Comparing nanobody variants against a bacterial ubiquitin-like protein

The target is a bacterial ubiquitin-like domain-containing protein.

Target sequence: MPEVNIIIRTADQTRKAEVALDTDNTGSDVIQASVDNWSLPTDTDYSLVNTATGKTLPPNSTLGEYGVKDGDVLEVQPVLVAG

Starting nanobody, numbered sequentially along the chain: EVQLLESGGGEVQPGGSLRLSCAASGFTVSSYYVSWYRQAPGKQREWVSTIGLGIFKVYAESVKGRFTISRDNAKNTLYLQMSSLRAEDTAVYYCAKLKYPRDEYYPDENAYDYWGQGTLVTVKP

All structures and outcomes here are computed predictions, not measurements.

The first design makes two replacements in the nanobody's CDR2 loop, L53Q+F56Y. Leu53 rests against target Asp36 and forms a backbone hydrogen bond to target Asn37, while Phe56 sits among target Ile8, Val19, Leu21, Ala33, Ser34 and Asn37. The pair is predicted to weaken binding, so the starting nanobody remains the current lead. Tyr56 hydrogen bonds to target Ser34, but Gln53 only grazes Asp36 and loses the backbone bond. That loss, or a hydroxyl in a largely nonpolar site, could be responsible.

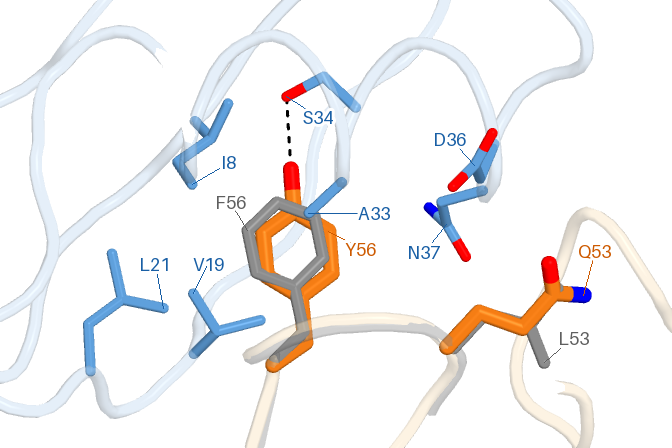
L53Q+F56Y near target Ile8, Val19, Leu21, Ser34, Asp36 and Asn37, with old side chains gray, new ones orange and target residues blue. Each close-up shows one of several predicted models, with close polar atoms joined by dashes; the description keeps to bonds found in a majority of the models.

Next comes I55V in CDR2, where Ile55 touches target Leu21 and Asn25 and the helix residues Asp29, Val30 and Ala33. This replacement is predicted to strengthen binding greatly, and the design becomes the current lead. Val55 keeps every partner except Ala33, while binder Leu53 and Tyr59 settle against target Asn37 and Glu3, respectively. Removing one carbon may let the whole loop seat better.

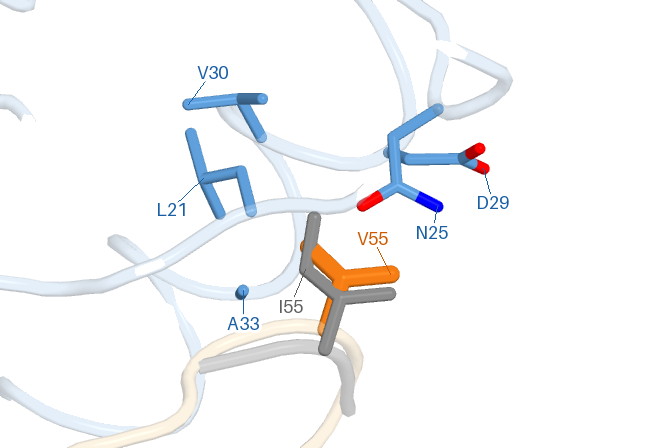
I55V beside target Leu21, Asn25, Asp29, Val30 and Ala33.

Y59K replaces a CDR2 tyrosine that hydrogen bonds to target Glu3 and lies against both Glu3 and Ala20. Predicted binding weakens, and the tyrosine stays. Lys59 forms a salt bridge with Glu3 but gives up the ring's packing, which a flexible charged side chain apparently cannot make up for.

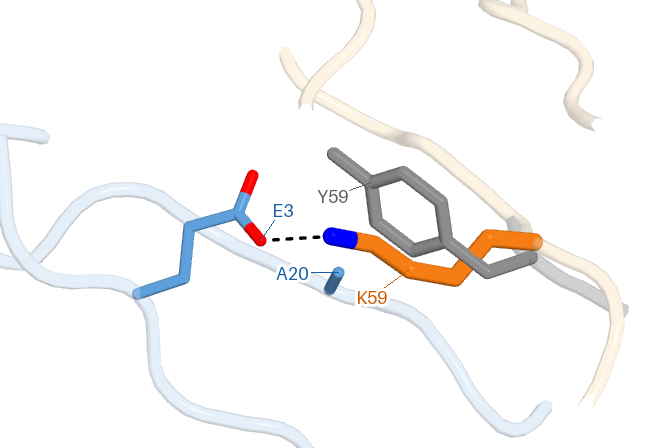
Y59K with target Glu3 and Ala20.

In Y33H+V55I, the replaced residues are CDR1's Tyr33, which leans on and hydrogen bonds to target Asn37, and Val55, which touches target Leu21, Asn25, Asp29 and Val30. The combination is predicted to weaken binding and is dropped. His33 keeps the hydrogen bond without the packing, and Ile55 has the same partners as valine. Isoleucine has already fared worse here, so histidine's share of the cost is unclear.

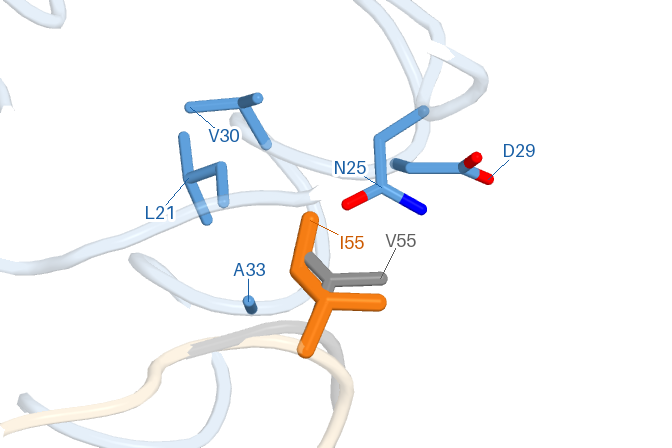
V55I among target Leu21, Asn25, Asp29, Val30 and Ala33.

F56V changes the binder ring that spans the target's strand residues Ile8, Val19 and Leu21 and helix residues Ala33, Ser34 and Asn37. Binding is predicted to weaken sharply, so Phe56 is retained. The variant cannot be placed reliably on the target. Valine is probably too short to fill the space between strands and helix.

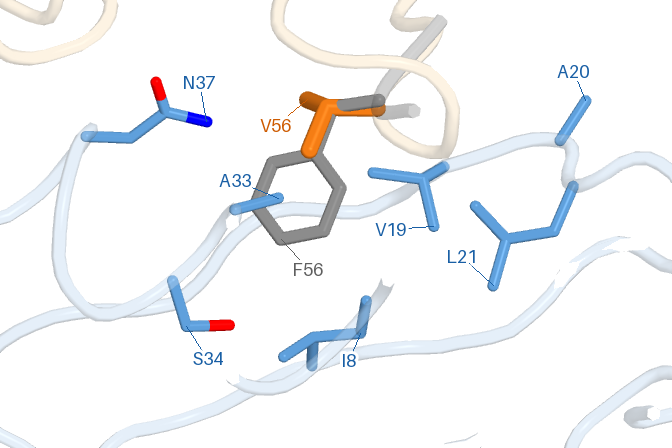
F56V with target Ile8, Val19, Leu21, Ala33, Ser34 and Asn37.

The design G52Y+L53K alters neighbors in CDR2. Gly52 only brushes target Asn37, while Leu53 contacts Asp36 and Asn37 and makes its backbone bond to the latter. Together they are predicted to weaken binding, and neither replacement is kept. Tyr52 reaches both target residues and Lys53 forms a salt bridge with Asp36, but position 53 loses its hold on Asn37. Elsewhere, binder Val55 trades target Leu21 for Ala33, and binder Asp103 pairs with target Arg15. The added contacts may come at the price of a displaced loop.

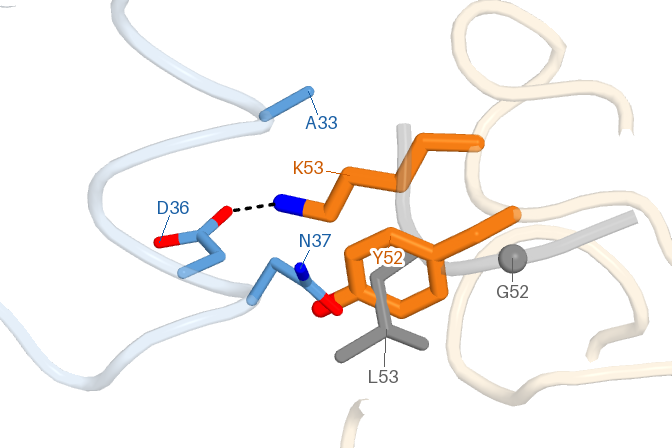
G52Y+L53K beside target Ala33, Asp36 and Asn37.

V55H puts histidine where the binder's valine meets target Leu21, Asn25, Asp29 and Val30. The prediction is much weaker binding, leaving the current lead in place. No dependable arrangement of the complex emerges, but a larger, polar ring plausibly fits badly where even isoleucine seems too big.

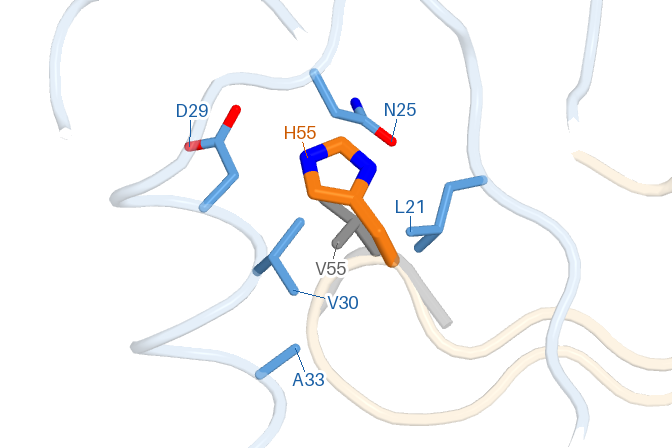
V55H laid onto the current lead's pose, near target Leu21, Asn25, Asp29, Val30 and Ala33.

With L53H, only the binder leucine against target Asp36 and Asn37 changes. This is predicted to weaken binding, and leucine stays. His53 still touches Asp36 but loses both the packing and the backbone bond at Asn37. Designs with glutamine or lysine here also lack that bond, suggesting that leucine helps position the backbone.

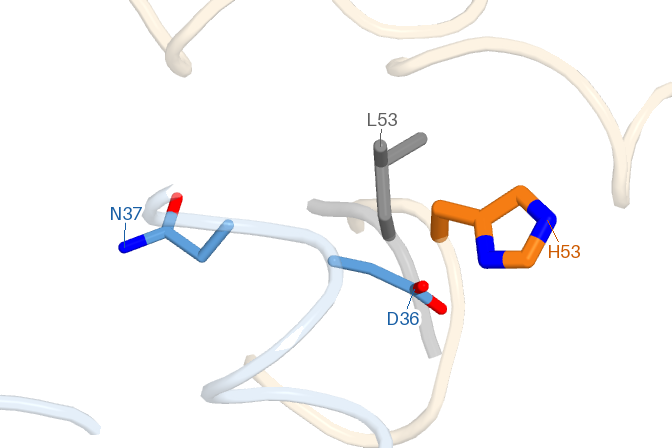
L53H with target Asp36 and Asn37.

V55Q+K57I replaces the valine beside target Leu21 and Val30 along with CDR2's Lys57. The lysine forms salt bridges with target Glu3 and Asp22 and lies against Ala20, sharing a backbone-to-backbone hydrogen bond with it. Predicted binding weakens greatly, and the design is set aside. There is no trustworthy pose to inspect. Either a longer polar residue at 55 or the missing charge at 57 could contribute.

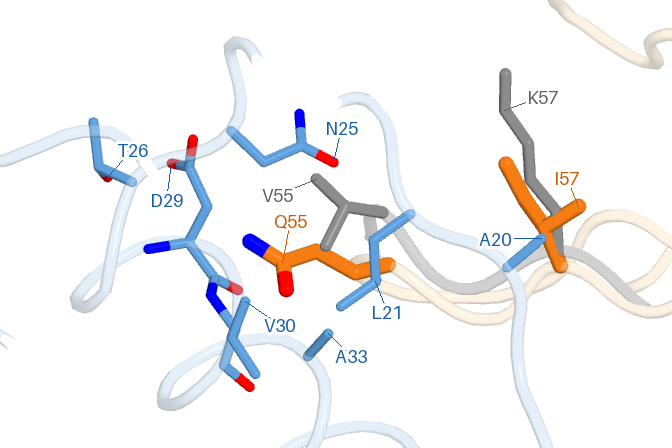
V55Q+K57I laid onto the current lead's pose, near target Ala20, Leu21, Asn25, Asp29 and Val30.

F56I puts isoleucine in place of the binder ring between the target's strands and helix. It is predicted to weaken binding and is not carried forward. Ile56 reaches target Ile8, Val19 and Ala33 but misses Leu21, Ser34 and Asn37, although binder Asp103 gains a salt bridge with target Arg15. The penalty is smaller than with valine, consistent with a site that rewards nonpolar bulk.

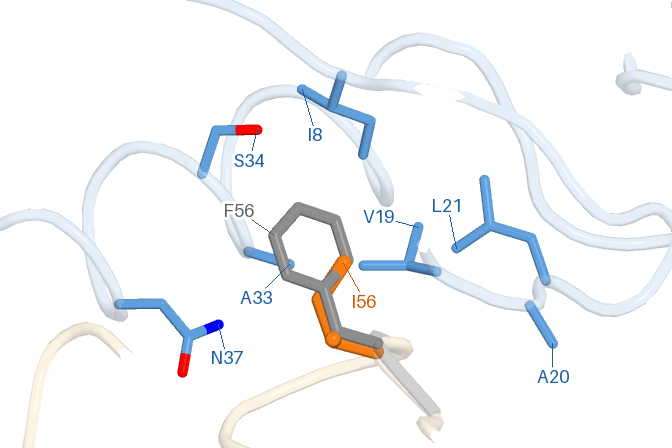
F56I among target Ile8, Val19, Leu21, Ala33, Ser34 and Asn37.

G52A adds a methyl group to the binder glycine that skims target Asn37. Binding is predicted to strengthen, so the current lead now carries I55V+G52A. Ala52 makes the same marginal contact, so the contacts do not explain the gain. Alanine might restrict the loop's flexibility without adding tyrosine's bulk.

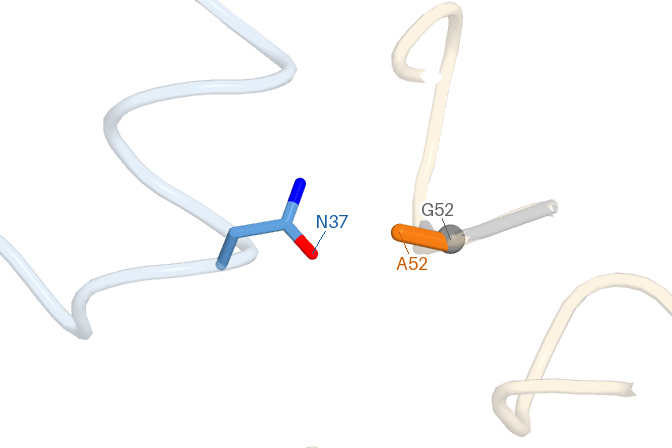
G52A next to target Asn37.

Y33S+K57R changes the binder tyrosine on target Asn37 and the lysine bridging target Glu3 and Asp22. The pair is predicted to weaken binding and is discarded. Ser33 hardly reaches Asn37, and Arg57 keeps the interactions with target Ala20 but neither salt bridge. Binder Val55 also loses target Val30. Positive charge alone seems insufficient to preserve lysine's pairing, though either replacement could account for the outcome.

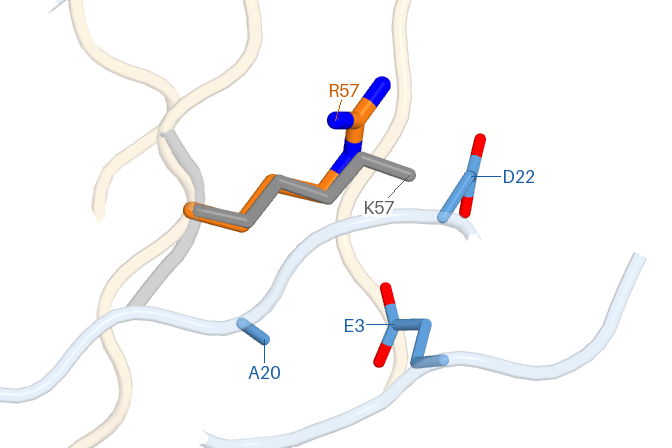
K57R with target Glu3, Ala20 and Asp22.

Y33H+F56V replaces two binder rings that touch target Asn37, the second also filling the site around Ile8, Val19 and Leu21. A large loss of binding is predicted, and the current lead stands. His33 scarcely meets Asn37, and Val56 retains only Val19 and Leu21. Binder Leu53 lets go of Asn37, while Val55 shifts from target Leu21 to Ala33. F56V is very costly alone and may explain much of this result.

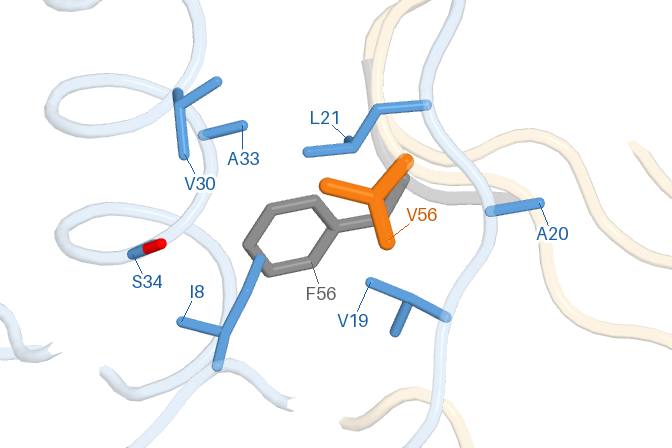
F56V near target Ile8, Val19, Leu21, Val30, Ala33 and Ser34.

In Y59L+Y105W, one replaced tyrosine lies on target Glu3 and Ala20, and the other, in CDR3, touches target Ala17. Predicted binding weakens, so both tyrosines remain. Trp105 adds target Val19 to its Ala17 contact, but Leu59 has no lasting partner. As with Y59K, losing the ring and hydroxyl at 59 is a plausible cause, though tryptophan's own effect is unknown.

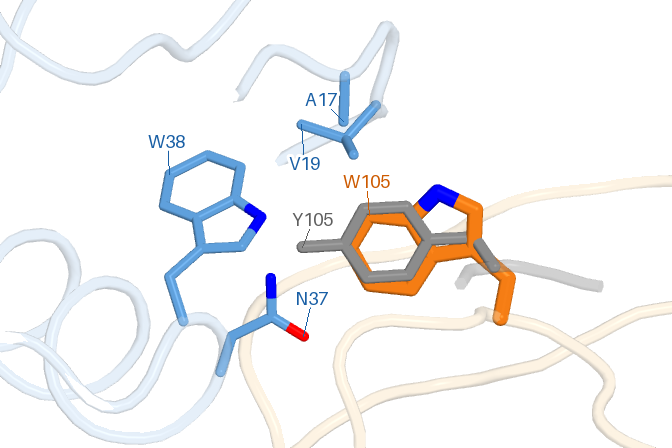
Y105W with target Ala17, Val19, Asn37 and Trp38.

K57Y exchanges the binder lysine that engages target Glu3, Ala20 and Asp22 for tyrosine. This is predicted to weaken binding severely, and lysine is kept. The variant's position on the target is too uncertain for contacts to be read. A neutral ring cannot form salt bridges with the two acids, which likely contributes.

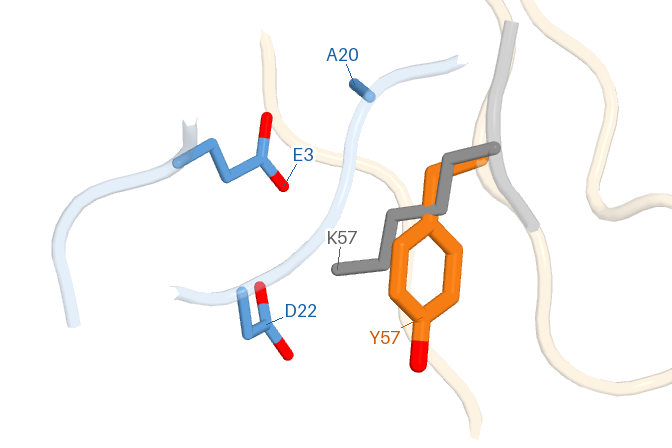
K57Y laid onto the current lead's pose, beside target Glu3, Ala20 and Asp22.

P107R+A111L changes two CDR3 residues that have no persistent contact with the target. The pair is predicted to strengthen binding and joins the current lead. Neither new side chain steadily touches the target, but binder Arg102 now rests against target Asn37. An indirect change in loop shape is a possible reason, and neither replacement can be credited alone.

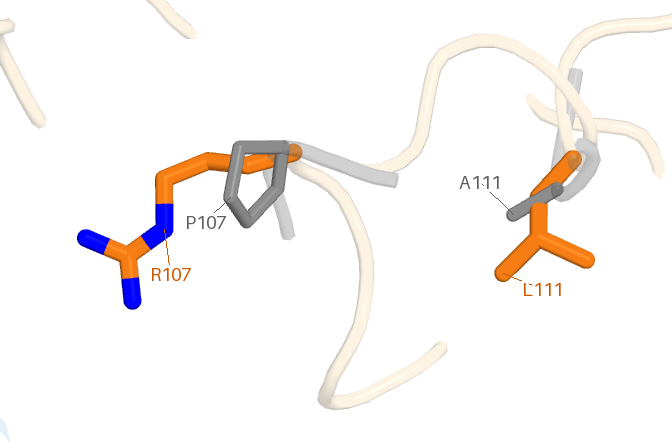
P107R+A111L, with no target residue close enough to be drawn.

The best design overall carries G52A+I55V+P107R+A111L and is predicted to bind far more strongly than the starting nanobody, with a confidently modelled interface.

Its sequence is: EVQLLESGGGEVQPGGSLRLSCAASGFTVSSYYVSWYRQAPGKQREWVSTIALGVFKVYAESVKGRFTISRDNAKNTLYLQMSSLRAEDTAVYYCAKLKYPRDEYYRDENLYDYWGQGTLVTVKP

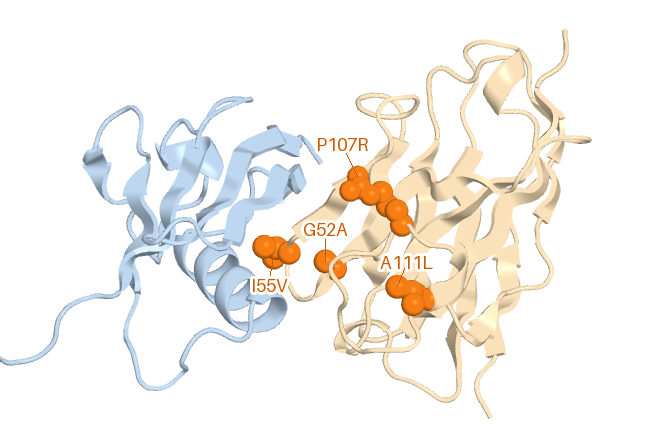
The whole final complex, with the target pale blue, the binder pale orange and side chains that differ from the start as orange spheres.

Against this target, the predictions favor an interface carried mainly by CDR2. Binder position 56 suits phenylalanine, whose large nonpolar ring spans the target's strands and helix, while position 55 prefers compact valine and position 52 does well with alanine. Lys57 supplies a positive charge that reaches target Glu3 and Asp22, and Tyr59 offers Glu3 both a ring and a hydrogen bond. Framework Lys64 adds a salt bridge with target Glu18.

Target Asn37 is a shared partner for binder Tyr33, Leu53, Phe56 and Arg102, the last of which also hydrogen bonds to target Ser39 and the backbone of Asp36. The predictions favor keeping this cluster intact, with Arg107 and Leu111 taken together in CDR3. They disfavor smaller side chains at 56, larger ones at 55, polar replacements at 53, and giving up Lys57 or Tyr59, even where the change brings a new contact.